# Side chains at the interface of a minibinder and a DUF4189 protein

The target is a DUF4189 domain-containing protein from Lysobacter.

Target sequence: MKHLSKRSALAPLLLAAALFAPAASAEPHTNFVYGSGAWADETTATVIAINQAITVCQQSGGSVLFGYTVVARQFIHPNWGITVAIRCQYP

Starting binder sequence: SAEMEAFKAQFRQLMLKGLEALIKAVKEDPDGDPNDIKDLKKLHKLVKNPDSTVEDLQEALREAKGTPKIKKAMKQFIFVYRFIKSN

Modelled complex:
């Protein structure tokens, strides 16, 4: 039965884990994130989709790169359904 | 940078196009609320003016007298505007 002081062992292990972090650089990278919107007016539906995509990017810890692409559009009376992709950059 | 400003202009033009389309849709709706038209035109003017602040647009929303549906759309446009202005 081992009940050595965990406080002493935890402190060296935490420092050692930090010191052994890989030296490989984490390059900034860009992913597409998506948002969808629905409204009778297609342009308004697109704005809603963009707002959702921005929210997804920011909540995942990324920074929005400006520019958007409509990747799906469909009219299902009485609404347009729009899905957009935006580029989201991560550190 | 010129690229960043071009992309911000793309978002601004999208907002103006959307507001113009909403105004047209309310005008063509026989049950359309004329207060929605007034509210949307006020927002459109503010978005078109590069000196407008987010607070100006939020005040226009607070003063809006139209329908809840159009106020919800106005909130969506103000969100994009705030994002453009903060970046």

All structures and binding effects described here are computed predictions, not laboratory measurements.

## Polar contacts at target Asn51 and Asp41

Binder Gln76, in helix 4, rests against target Ile48 and hydrogen-bonds to target Asn51. What does Gln76→Leu do?

Prediction: It is predicted to diminish binding greatly, and the starting sequence remains the working design. No reliable complex emerges, perhaps because leucine offers no polar group to Asn51.

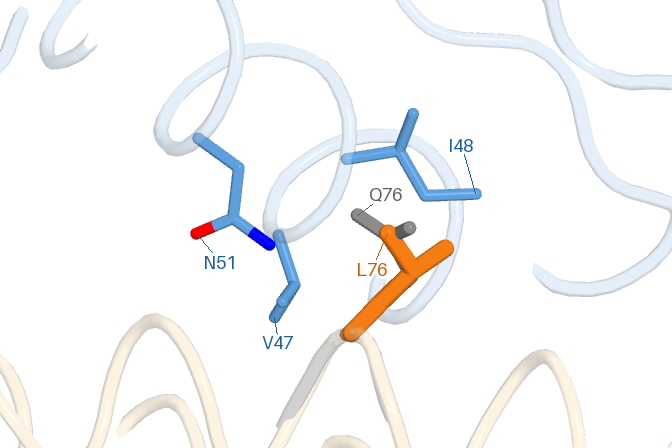
Gln76→Leu is overlaid on the earlier pose, with the old side chain gray, the new one orange, and target Val47, Ile48 and Asn51 blue. Dashes in these pictures mark polar contacts in a single prediction; the text counts only contacts that most of the models share.

Binder Ala21, in helix 1, only grazes target Asp41. How does Ala21→Asn fare?

Prediction: A large boost in binding is predicted, and this mutant becomes the working design. Asn21 lies against Asp41 and hydrogen-bonds to it, while binder Leu22 gains contact with target Trp39. An amide donor probably suits the carboxylate.

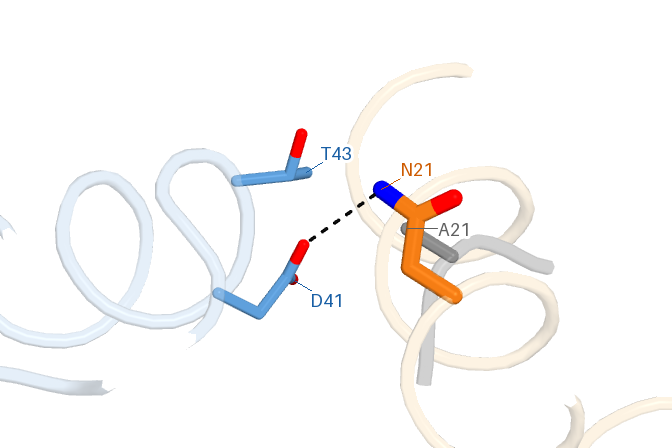
Ala21→Asn is shown with target Asp41 and Thr43.

## The target's aromatic side chains

Binder Gln10 touches target Tyr68, and binder Ala73 touches target Trp39. What follows from Gln10→Ser/Ala73→Ile?

Prediction: The pair is predicted to diminish binding and is dropped. Ser10 makes no lasting contact, while Ile73 reaches target Trp39, Thr44 and Ile48. Either lost packing at position 10 or crowding at 73 could be responsible.

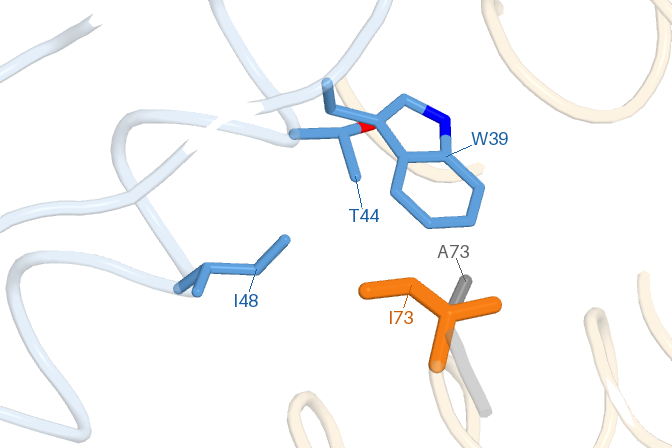
Ala73→Ile is shown with target Trp39, Thr44 and Ile48.

Binder Lys69 also lies against target Trp39. With Gln10 still beside target Tyr68, what does Gln10→Tyr/Lys69→Met do?

Prediction: Modelled binding is greatly diminished, so the working design stands. No dependable pose results, and this mutant alone cannot show which substitution is at fault.

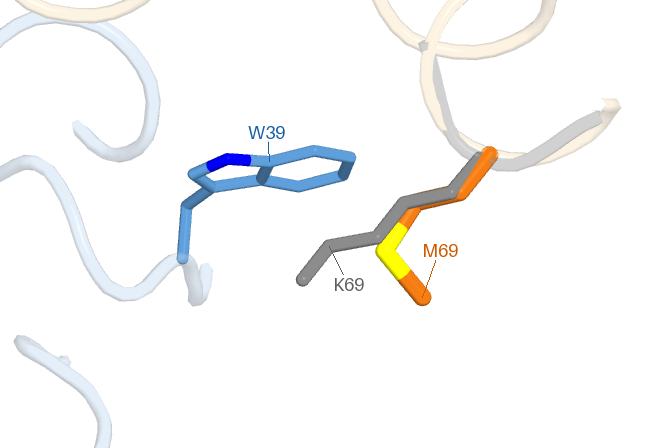
Lys69→Met is overlaid on the earlier pose beside target Trp39.

Binder Phe7 covers target Phe66 and Gly67, and the binder's terminal Asn87 also meets Phe66. How does Phe7→Met/Asn87→Trp compare?

Prediction: Binding is predicted to stay about level, and neither substitution is kept. Met7 loses Gly67, but both new side chains touch Phe66, which may accept various nonpolar partners.

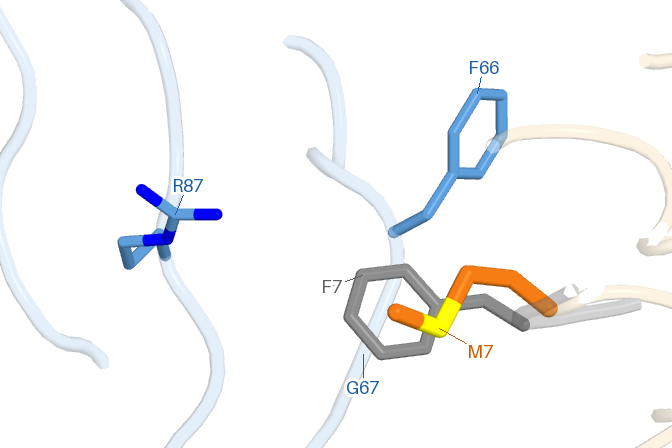
Phe7→Met is shown with the target's Phe66, Gly67 and Arg87.

## Along the target helix and its flanks

Binder Phe79, in helix 4, leans on target Asn51 and Ile54. What is the effect of Phe79→Gly?

Prediction: It is predicted to boost binding and joins the working design. Gly79 hardly reaches Asn51, and a backbone hydrogen bond with Asn51 shifts from binder Gln76 to Val80. Removing the ring may let the helices settle together more comfortably.

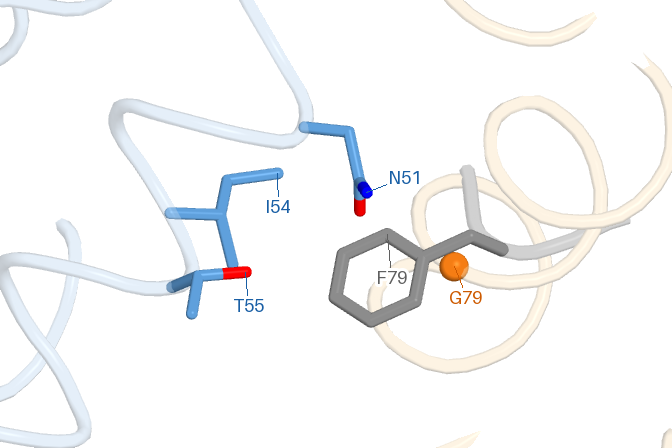
Phe79→Gly is shown with target Asn51, Ile54 and Thr55.

Binder Gly18 skims target Asp41, Thr43 and Thr44, while binder Asn21 hydrogen-bonds to Asp41. What happens with Gly18→Asn/Asn21→Asp?

Prediction: Binding is expected to diminish sharply, with no reliable pose, and the mutant is discarded. Asp21 could repel Asp41, and Asn18 may not fit where glycine does, but the two effects are not separated.

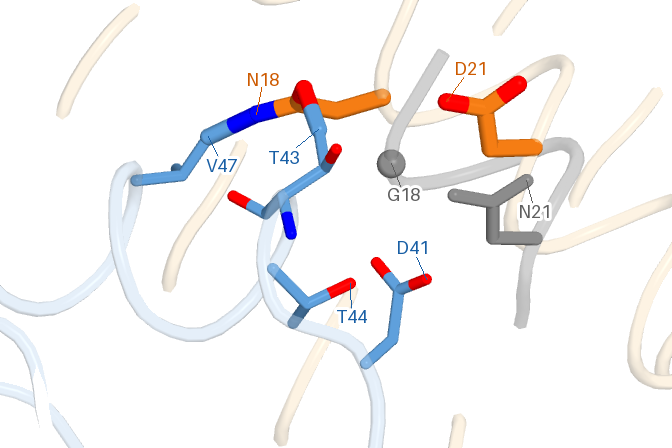
Gly18→Asn/Asn21→Asp is overlaid on the earlier pose near target Asp41, Thr43, Thr44 and Val47.

Binder Gln76 still touches target Ile48 and hydrogen-bonds to target Asn51. How does Gln76→Thr fare?

Prediction: Threonine is predicted to diminish binding, so glutamine stays. Thr76 touches target Val47, Ile48 and Asn51, but neither it nor binder Val80 hydrogen-bonds to Asn51. Together with the leucine result, this suggests a preference for a side chain both long and polar.

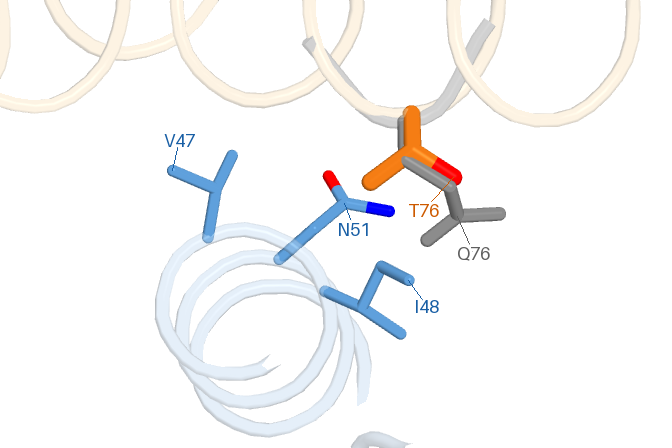
Gln76→Thr is shown with target Val47, Ile48 and Asn51.

Binder Glu3 meets target Phe66, and binder Phe83 sits on target Ile54 and Val64. What does Glu3→Asn/Phe83→His do?

Prediction: Computed binding hardly moves, and the pair is not adopted. Asn3 has no stable partner and binder Val80 loses its hydrogen bond, but His83 keeps Ile54 and Val64 and adds Phe66. One ring may stand in for another.

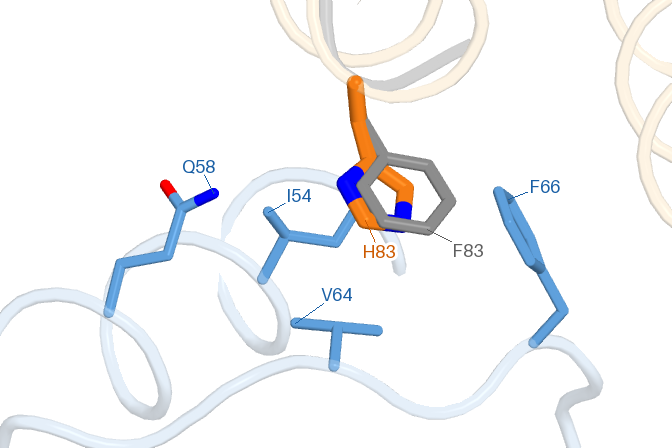
Phe83→His is shown with target Ile54, Gln58, Val64 and Phe66.

Binder Leu22 nestles against target Trp39 and Thr44. What comes of Leu22→Asn?

Prediction: Little change in binding is predicted, and leucine stays. Asn22 hydrogen-bonds to both residues, plausibly making up for lost nonpolar packing. Elsewhere, binder Val80 loses its bond to target Asn51.

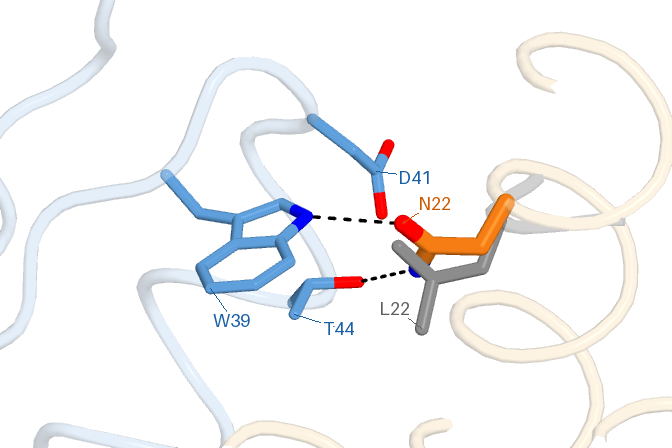
Leu22→Asn is shown with target Trp39, Asp41 and Thr44.

Binder Leu14 spans target Thr43, Thr46 and Val47, and binder Lys17 touches Thr43. How does Leu14→Ile/Lys17→Arg compare?

Prediction: Expected binding is essentially unchanged, and the working design stands. These contacts persist, with Ile14 adding target Ile50, probably because both substitutions conserve side-chain character.

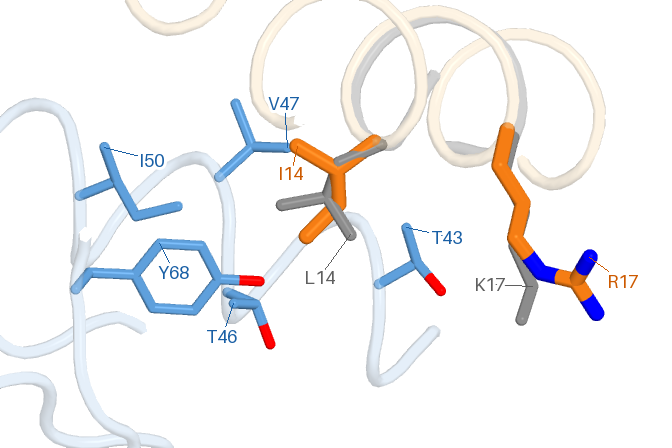
Leu14→Ile/Lys17→Arg is shown with target Thr43, Thr46, Val47, Ile50 and Tyr68.

## Packing around target Tyr68 and Trp39

Binder Phe11 contacts target Ile50 and Tyr68, while binder Leu22 contacts target Trp39 and Thr44. What does Phe11→Leu/Leu22→Met do?

Prediction: The pair is predicted to boost binding and is carried forward. Both positions keep their partners, binder Phe7 gains Tyr68, and binder Ile70 gains Trp39. Binder Gln76 and Val80 lose their hydrogen bonds to target Asn51, so those bonds appear dispensable here. A better overall fit may explain the gain, though neither substitution can be credited alone.

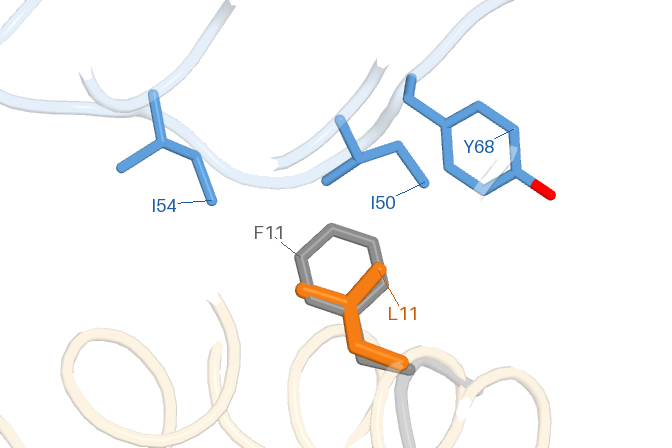
Phe11→Leu is shown with target Ile50, Ile54 and Tyr68.

Binder Gln10 now only brushes target Tyr68. What does Gln10→Tyr do by itself?

Prediction: Binding is predicted to hold steady, and the substitution is not kept. Tyr10 touches and hydrogen-bonds to Tyr68, perhaps offset by binder Leu11 losing Tyr68 and binder Leu14 losing target Thr46. This points to Lys69→Met in the earlier pairing, although the surrounding sequence has since changed.

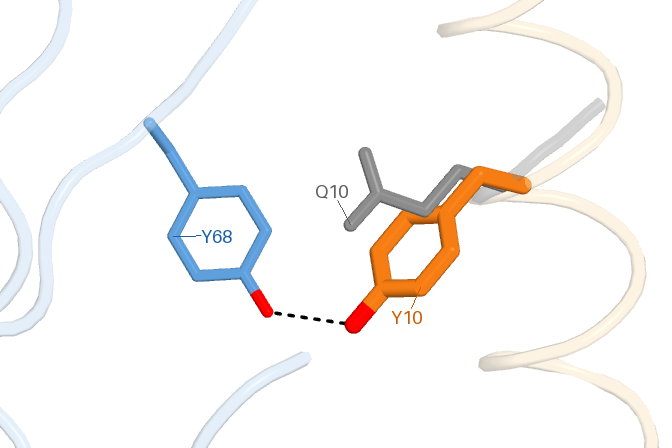
Gln10→Tyr is shown with target Tyr68.

Binder Leu14 still rests on target Thr43, Thr46 and Val47. How does Leu14→His fare?

Prediction: Modelled binding is much the same, so leucine remains. His14 instead touches and hydrogen-bonds to target Tyr68, which binder Leu11 no longer reaches. The exchange appears roughly even.

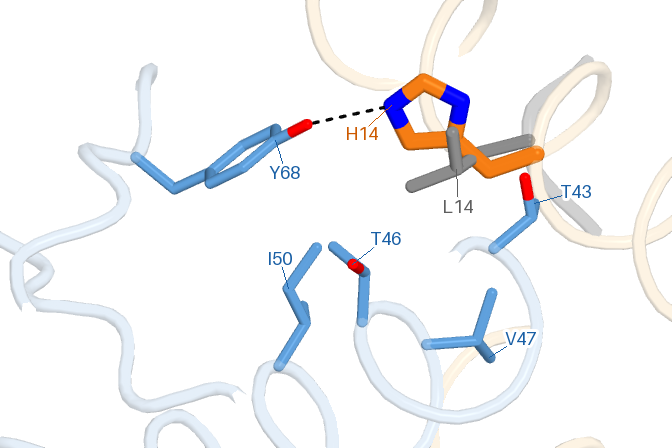
Leu14→His is shown with target Thr43, Thr46, Val47, Ile50 and Tyr68.

Binder Ile70, in helix 4, lies against target Trp39. What follows from Ile70→Met?

Prediction: No appreciable shift in binding is expected, and isoleucine stays. Met70 also touches Trp39, suggesting that either nonpolar side chain can cover the indole ring.

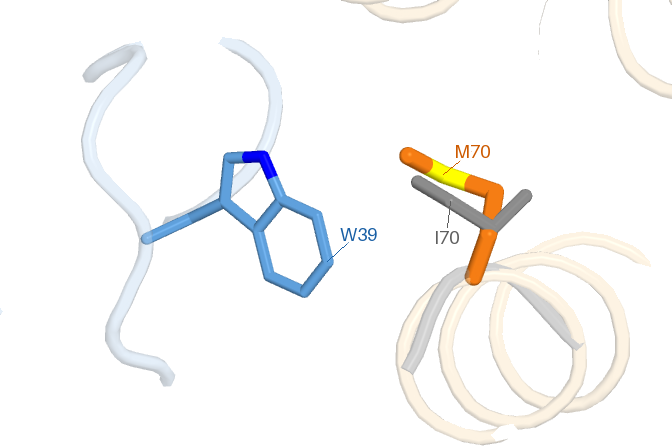
Ile70→Met is shown with target Trp39.

With binder Glu3 on target Phe66 and binder Leu14 on target Thr43, Thr46 and Val47, what does Glu3→Lys/Leu14→Phe do?

Prediction: The mutant is predicted to bind about equally well and is not adopted. Lys3 retains Phe66, so charge seems unimportant there. Like histidine, Phe14 moves to target Tyr68 while binder Leu11 loses that contact.

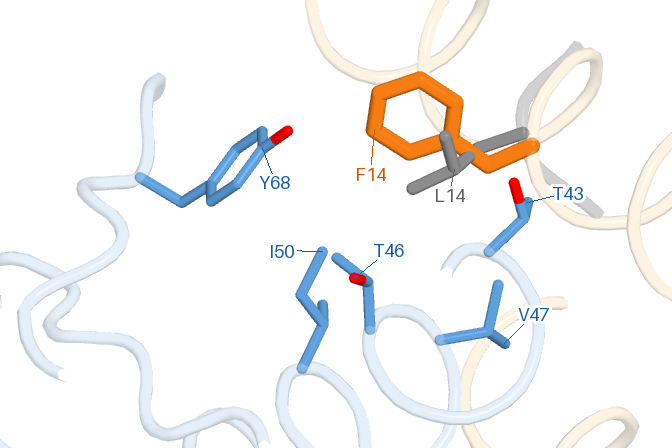
Leu14→Phe is shown with target Thr43, Thr46, Val47, Ile50 and Tyr68.

## The whole interface

The best design in the series carries Phe11→Leu/Ala21→Asn/Leu22→Met/Phe79→Gly and is predicted to bind far better than the start.

Final binder sequence: SAEMEAFKAQLRQLMLKGLENMIKAVKEDPDGDPNDIKDLKKLHKLVKNPDSTVEDLQEALREAKGTPKIKKAMKQFIGVYRFIKSN

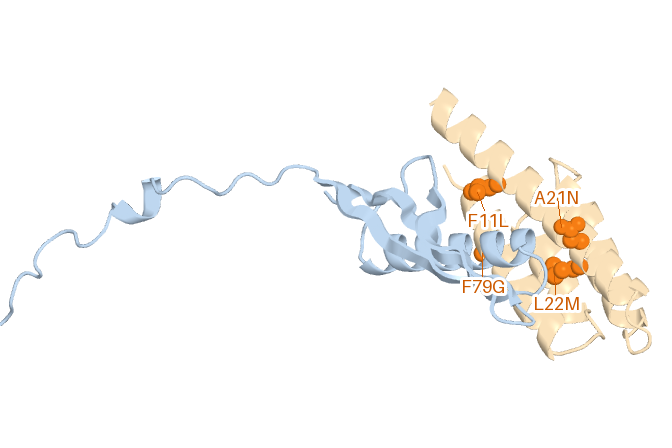
The final complex is shown with the target pale blue, the binder pale orange, and side chains that differ from the start as orange spheres.

The predictions favor a largely nonpolar face on binder helices 1 and 4. Binder Met4, Phe7 and Leu11 cover the target loop from Leu65 to Tyr68, while binder Leu14, Phe77, Val80 and Phe83 line the target helix. Binder Met22, Lys69, Ile70 and Ala73 surround target Trp39. Binder positions 3, 14, 22 and 70 tolerate some variety.

Within the binder, the predictions also favor asparagine at 21 to hydrogen-bond with target Asp41, long and polar glutamine at 76, and glycine over a bulky ring at 79. They argue against leucine or threonine at 76. Paired substitutions give less certain warnings against an acid at 21, added bulk at 18 or 73, serine at 10 and methionine at 69.